# Tuning an antibody Fv against a bacterial glycogen-binding domain protein

The target is a bacterial protein containing an AMP-activated protein kinase glycogen-binding domain.

Target sequence: MAETPQKPKKVRFEYPVPAGEVLLVGDFTQWESVVIKLKRGRKTAWQVDVSLSPGRYEYRFIVDGTWTDDPACDSRSPNEFGGVNCVRVVT

Starting Fv: VH: EVKLVESGGGLVKPGGSLKLSCAASGFNFSIYQMSWVRQTPEKRLEWVATINGNGSTIYSLDSVKGRFTFFRDNARNTLYLQMSSLRSEDTAMYFCSRDNQEFYLEYWGQGTLVTVSS VL: DVLMTQTPLSLPVGLGDQASISCRSSQSLLDSDGNTNLEWYLQKPGQSPKLLIYKVSNRASGVPDRFSGSGSGTDFTLKISRVEAEDLGVYYCFQGTYYPRTFGGGTKLEIK

This is the structural model for those sequences.
Amino acid sequence: MAETPQKPKKVRFEYPVPAGEVLLVGDFTQWESVVIKLKRGRKTAWQVDVSLSPGRYEYRFIVDGTWTDDPACDSRSPNEFGGVNCVRVVT
Amino acid sequence: EVKLVESGGGLVKPGGSLKLSCAASGFNFSIYQMSWVRQTPEKRLEWVATINGNGSTIYSLDSVKGRFTFFRDNARNTLYLQMSSLRSEDTAMYFCSRDNQEFYLEYWGQGTLVTVSS
Amino acid sequence: DVLMTQTPLSLPVGLGDQASISCRSSQSLLDSDGNTNLEWYLQKPGQSPKLLIYKVSNRASGVPDRFSGSGSGTDFTLKISRVEAEDLGVYYCFQGTYYPRTFGGGTKLEIK
């Protein structure tokens, strides 16, 4: 039998700092091939839900046109540019 | 492959105007900060301006403020520099460059020459 | 403005020699996040500048390991352990910590 694919889960990404525009990029968007726009919720919180299968994902935000770390991310991994990517583990 | 091609340079008299363009391809232009750098005839390099990915924030040399206007058209993947009130000290090869995610000048175009002379 | 001073202005070397180029900034390049945005660029004749080193000591993609950067605060050094003909050109240090971002005056590496 082929391995059973694990079902995608709804994963929330949030950016709680005031901004004009917040984009999400990561390995699940092929980094720059697709960008995901966060929506401004109430009280200036930016958020988006992304459907992701269980796994390990690296990502960053682009805040007002500037690549930015997620201040609330659980862990970080070095990137090829001398900075870090945020890591989200989906279980 | 990342490619940047500048154009619009030429010979102008002091007080004149030019519009430089930088055509970008091979990457998602709209999410990258871009810079203009110029090189004088004496081979000194001088950073001129940086514009963020959505065009909302521009930093530039004080000496060009009020004379140079920086903007981008993300739908056409093109960076622009509108120069006016040109002076002889503005004579230079003008490069556009893509800043990377950590803000160093990773890719450069070939440059376009601006000569300001009587 | 942050002044970047490179020495020497001209560096004649023999092929296979070690070369060392100094860059000094008029103020510390360490920012509040702990980053030091000091870079080195090489411009060969007739070409655009190309990135060699970023964040003091990290080699850009495709840059040979004979290039190394070091330093902190206000004093930075680029070393080439065995100069090859393809290394000739003008080297520029650059700080991106403060606006206006500024280049050093350049160091021309040439054959004696």

The site spans strands and loops. It offers two aromatic side chains, Trp67 and Phe81, a basic Arg60, and the acidic Glu21, Glu32 and Asp64.

Binder residues are labelled VH or VL, unlabelled residues belong to the target, and numbering is sequential along each chain. All structures are modeled, and each outcome is a prediction from a computed interface score, not a measurement. Each step starts from the best design so far, the parent.

## Step 1: VH S30R and VH Y32W

Predicted affinity is higher, and both substitutions are kept. VH Ser30 has no stable partner, whereas VH Arg30 forms a salt bridge with Glu21. VH Trp32 preserves the tyrosine's packing against Glu32 and Trp67 and adds a hydrogen bond to Glu32, while VH Glu102 gains one to Asn79. Charge pairing and the broader ring may both contribute.

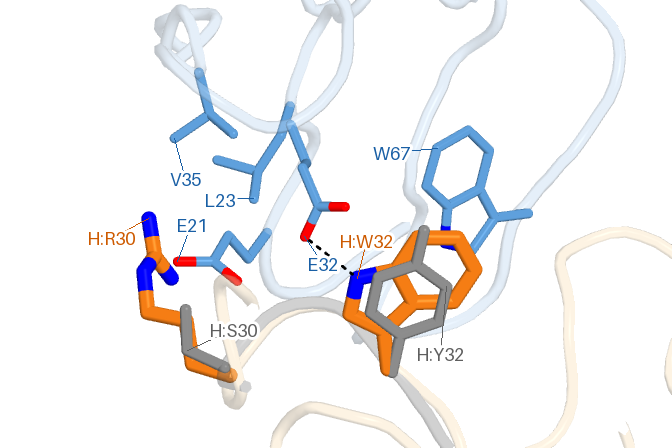
VH S30R and Y32W, old side chains gray and new ones orange, with target Glu21, Glu32 and Trp67 in blue. Only one of the repeated predictions is pictured each time, with dashes for its possible hydrogen bonds; the text follows the consensus of the predictions, so the two can differ.

## Step 2: VH N52Y and VH N54L

Predicted affinity is about the same, so the parent stays. VH Tyr52 trades a hydrogen bond to the Asp64 backbone for packing against Asp64 and Thr66. VH Leu54 keeps contact with Asp64, adds a backbone bond to it and reaches Gly20 and Glu21. Thr66 gains a bond from VH Gln33 but loses VH Phe103. These exchanges seem to cancel.

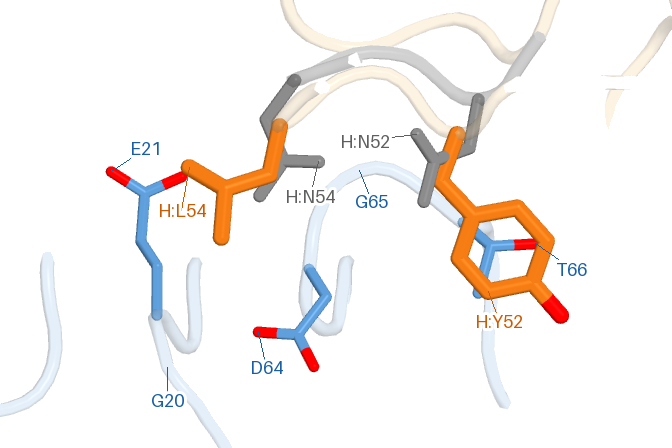
VH N52Y and N54L with Gly20, Glu21, Asp64 and Thr66.

## Step 3: VH W32S and VH Y104T

This pair is predicted to be severely damaging and is dropped. In the parent, VH Trp32 lies against Glu32 and Trp67, and VH Tyr104 hydrogen-bonds to the Phe81 backbone. The variant cannot be placed reliably; two small side chains probably leave too much space unfilled.

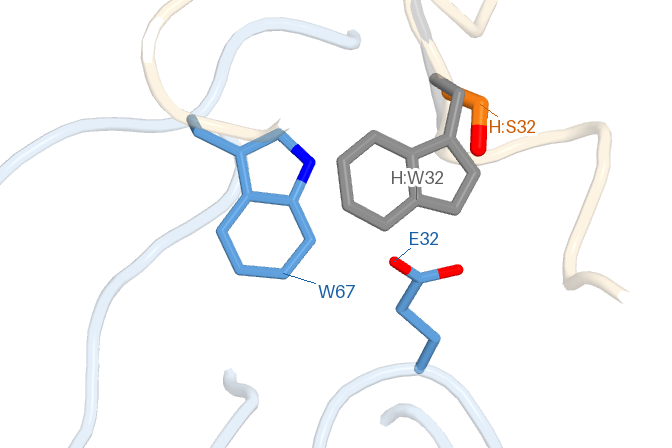
VH W32S with Glu32 and Trp67.

## Step 4: VH G53R and VL K55T

The variant is far inferior by the score and is discarded, with no trustworthy binding mode. The parent's VH Gly53 bonds backbone to backbone with Gly65, a close approach that may leave no room for arginine. Threonine may also be too short to replace the hydrogen bond from VL Lys55 to the Gly82 backbone.

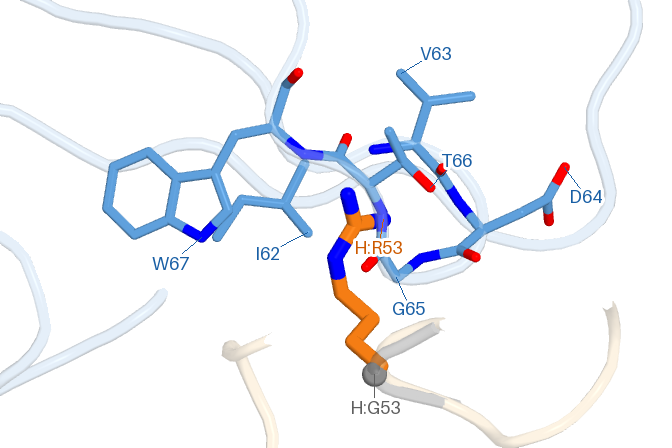
VH G53R laid onto the parent's pose, with Asp64, Gly65, Thr66 and Trp67.

## Step 5: VH N28K and VL Y54S

This design outperforms the parent in silico and replaces it. VH Lys28 gives up the asparagine's hydrogen bonds with Glu32 and rests against Val35, which VH Ile31 releases. VL Ser54 only grazes Phe81, where tyrosine packs and also bonds to the Glu80 backbone.

VL Asn58 now takes over that bond and touches Gly82, while VL Lys55 loses its bond to Gly82. The small serine may let this loop settle differently, but with so much lost, the contacts do not clearly explain the gain.

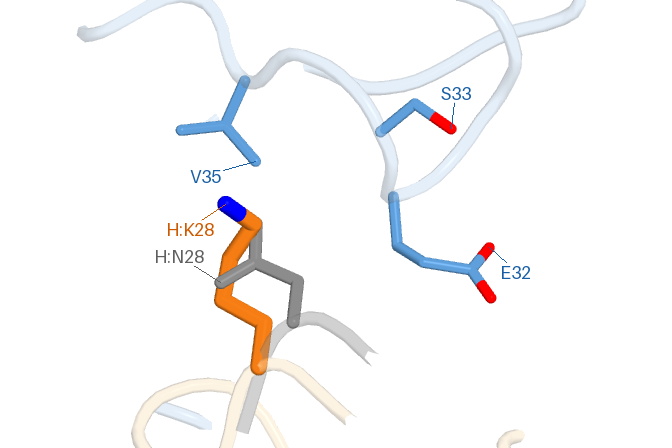
VH N28K with Glu32, Ser33 and Val35.

## Step 6: VH Q101Y and VL K55H

Predicted affinity is much lower, and neither substitution survives. In the parent, VH Gln101 touches both Trp67 and Phe81, and VL Lys55 lies against Gly82. Rigid rings may fit poorly where these flexible side chains sit, although there is no dependable model of the variant to check.

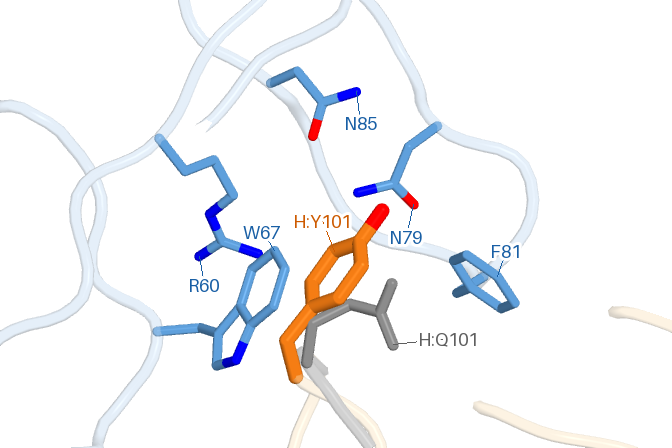
VH Q101Y with Arg60, Trp67 and Phe81.

## Step 7: VH G53Y and VH Q101L

The pair underperforms badly in silico, leaving the parent in place. Its binding geometry is again uncertain. Tyrosine could disrupt the backbone pairing of VH Gly53 with Gly65, and branched leucine may not fit against Trp67 and Phe81 as glutamine does. Either could be responsible.

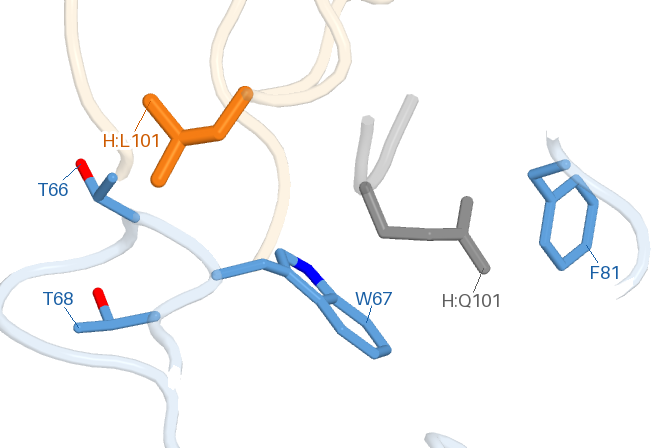
VH Q101L laid onto the parent's pose, with Thr66, Trp67 and Phe81.

## Step 8: VH N54H and VL K55R

By the score this variant is inferior, so it is set aside. VH His54 still touches Asp64, but its hydrogen bond goes to Glu21 instead of Asp64. VL Arg55 retains the Gly82 contact and adds a bond to its backbone. Meanwhile VH Arg30 ends up near Lys37, and that repulsion, with the lost Asp64 bond, may outweigh the additions.

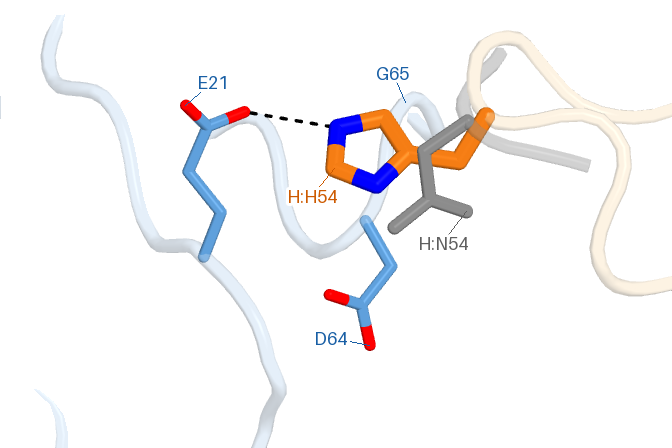
VH N54H with Glu21, Asp64 and Gly65.

## Step 9: VH W32Y

Reverting to tyrosine is predicted to be highly damaging, so tryptophan stays. Both rings contact Glu32 and Trp67, and tyrosine even makes a hydrogen bond to Glu32 that tryptophan lacks in this parent. Across the interface, VL Asn58 loses its Glu80 bond. This single substitution suggests that the indole's size, and perhaps how it seats the Fv, matters more than an extra hydrogen bond.

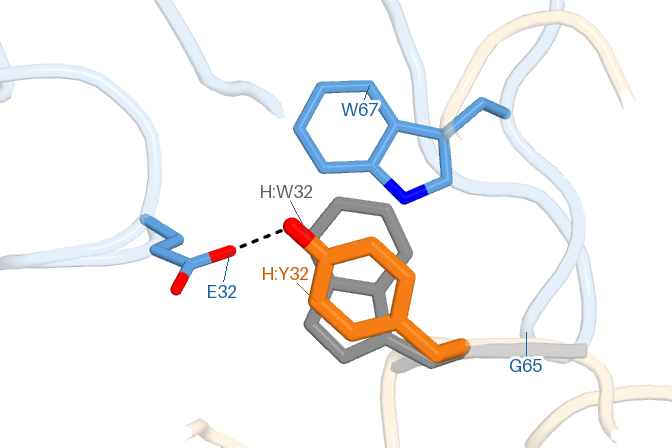
VH W32Y with Glu32, Gly65 and Trp67.

## Step 10: VH Y104L and VL N58Y

The combination is predicted to be advantageous and becomes the parent. VH Leu104 stays against Phe81 without the tyrosine's bond to its backbone, and VL Ser54 now bonds to that backbone. VL Tyr58 exchanges the Glu80 bond for packing against Phe81 and Gly82. Better nonpolar cover for Phe81 is a plausible reason.

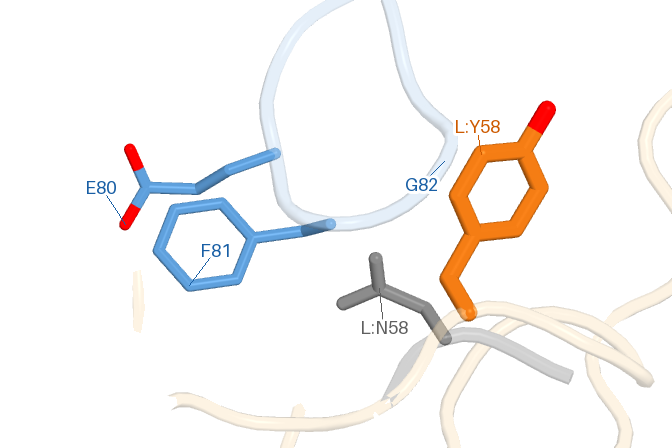
VL N58Y with Glu80, Phe81 and Gly82.

## Step 11: VL S54Y and VL Y58N

With these starting residues restored, predicted affinity is far lower, and the parent stands. VL Tyr54 replaces the serine's Phe81 backbone bond with one to Glu80 and covers Phe81 and Gly82; VL Lys55 regains its Gly82 bond. However, VL Asn58 makes no lasting contact, and VH Leu104 leaves Phe81. Tyrosine seems better placed at VL 58 than at VL 54.

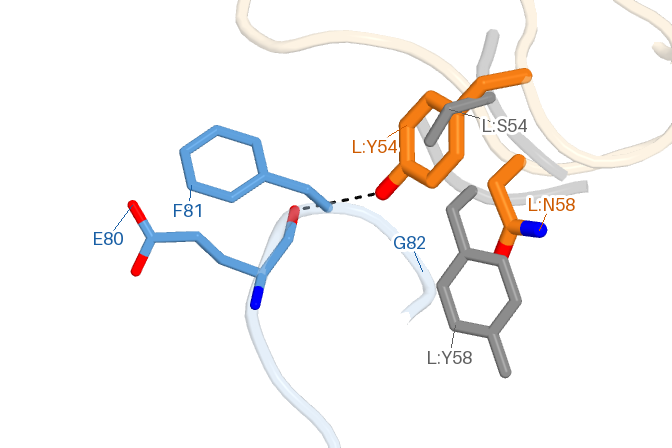
VL S54Y and Y58N with Glu80, Phe81 and Gly82.

## Step 12: VH D99E

Glutamate is superior by the score and is carried forward. Neither acid makes a persistent target contact, but VH Gln33 gains a hydrogen bond to Thr66. The effect is presumably indirect, perhaps because the longer side chain adjusts neighboring loops.

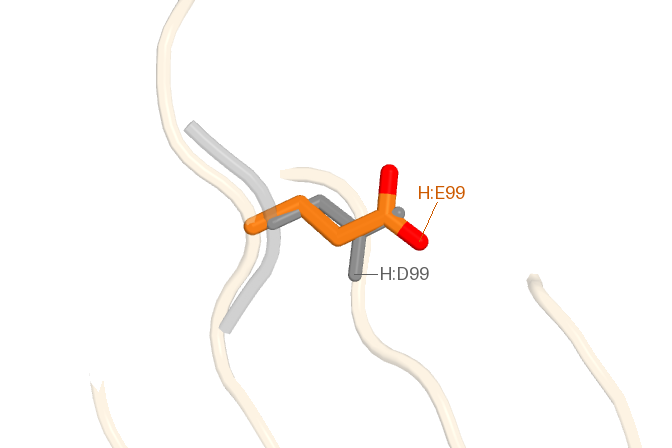
VH D99E, with no target residue close enough to draw.

## Step 13: VH N54E and VH Q101I

This variant underperforms sharply in silico and is rejected. VH Glu54 keeps the backbone bond to Asp64 but replaces the asparagine's side-chain bond with a like charge beside that acid. VH Ile101 still touches Trp67 and Phe81 but loses the parent's backbone bond to Arg60, and VH Gly53 loses its own to Asp64. Repulsion and a disturbed backbone fit could both matter.

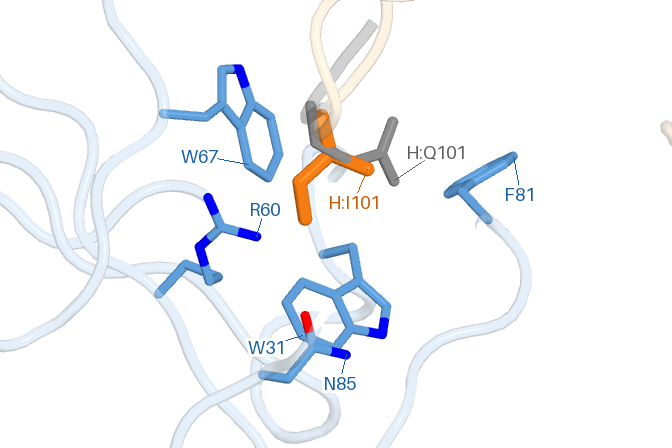
VH Q101I with Arg60, Trp67 and Phe81.

## Step 14: VH E102N

Predicted affinity is much lower, so glutamate remains. VH Glu102 forms a salt bridge with Arg60, bonds to Asn79 and lies against Phe81 and Gly83. Shorter, neutral asparagine keeps only the Asn79 bond, and the VH Gln33 bond to Thr66 also goes. Both charge and reach appear to count.

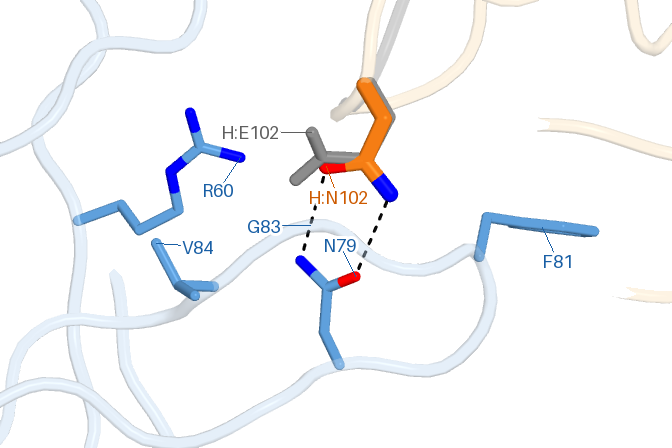
VH E102N with Arg60, Asn79, Phe81 and Gly83.

## Step 15: VH W32L and VL S54M

These substitutions are predicted to be strongly damaging and are not kept. VH Leu32 retains Trp67 but loses Glu32, while VL Met54 touches Phe81 without the serine's hydrogen bond. Bonds from VH Gln33, VH Gly53 and VH Gln101 to Thr66, Asp64 and Arg60 also disappear, suggesting a wider shift in fit.

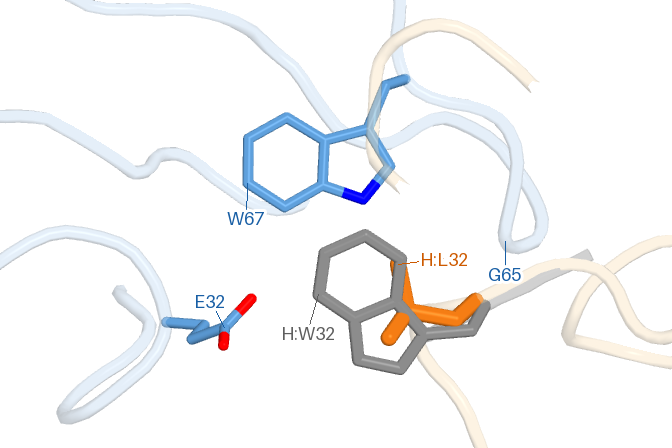
VH W32L with Glu32, Gly65 and Trp67.

## The resulting design

The best design comes from step 12 and carries VH N28K, S30R, Y32W, D99E and Y104L with VL Y54S and N58Y. Its predicted affinity is far higher than that of the starting Fv, and its interface is modeled with confidence.

Final Fv: VH: EVKLVESGGGLVKPGGSLKLSCAASGFKFRIWQMSWVRQTPEKRLEWVATINGNGSTIYSLDSVKGRFTFFRDNARNTLYLQMSSLRSEDTAMYFCSRENQEFLLEYWGQGTLVTVSS VL: DVLMTQTPLSLPVGLGDQASISCRSSQSLLDSDGNTNLEWYLQKPGQSPKLLISKVSYRASGVPDRFSGSGSGTDFTLKISRVEAEDLGVYYCFQGTYYPRTFGGGTKLEIK

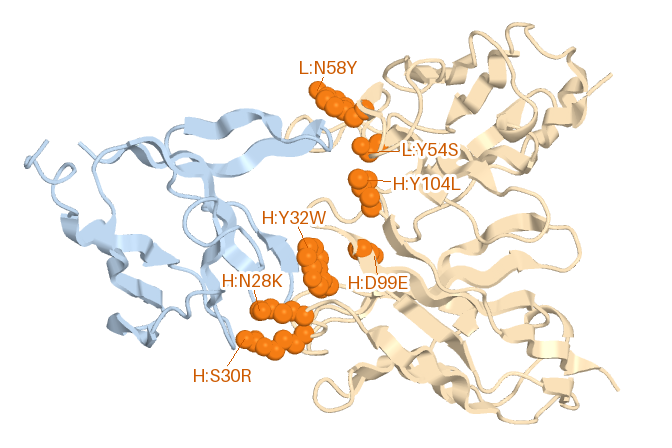
The final complex, target pale blue and binder pale orange, with side chains that differ from the start as orange spheres.

## What this target wants from a binder

Single substitutions give the firmest evidence. The predictions favor tryptophan at VH 32 against Glu32 and Trp67, a long acidic side chain at VH 102 for Arg60, and glutamate over aspartate at VH 99, apparently in a supporting role.

Paired substitutions are harder to assign, but they favor arginine at VH 30 facing Glu21 and lysine at VH 28 by Val35. Around Phe81, the preferred arrangement is leucine at VH 104, tyrosine at VL 58 and a small hydrogen-bonding serine at VL 54. The best model also retains VH Gly53 and VH Asn54 along Asp64 and Gly65, and VH Gln101 against Trp67 and Phe81.

The predictions argue against shrinking VH 32, giving up the charge and length of VH 102, or moving the tyrosine from VL 58 back to VL 54. Bulk at VH 53, an acid at VH 54 and replacements at VH 101 or VL 55 also look risky, though none is tested alone.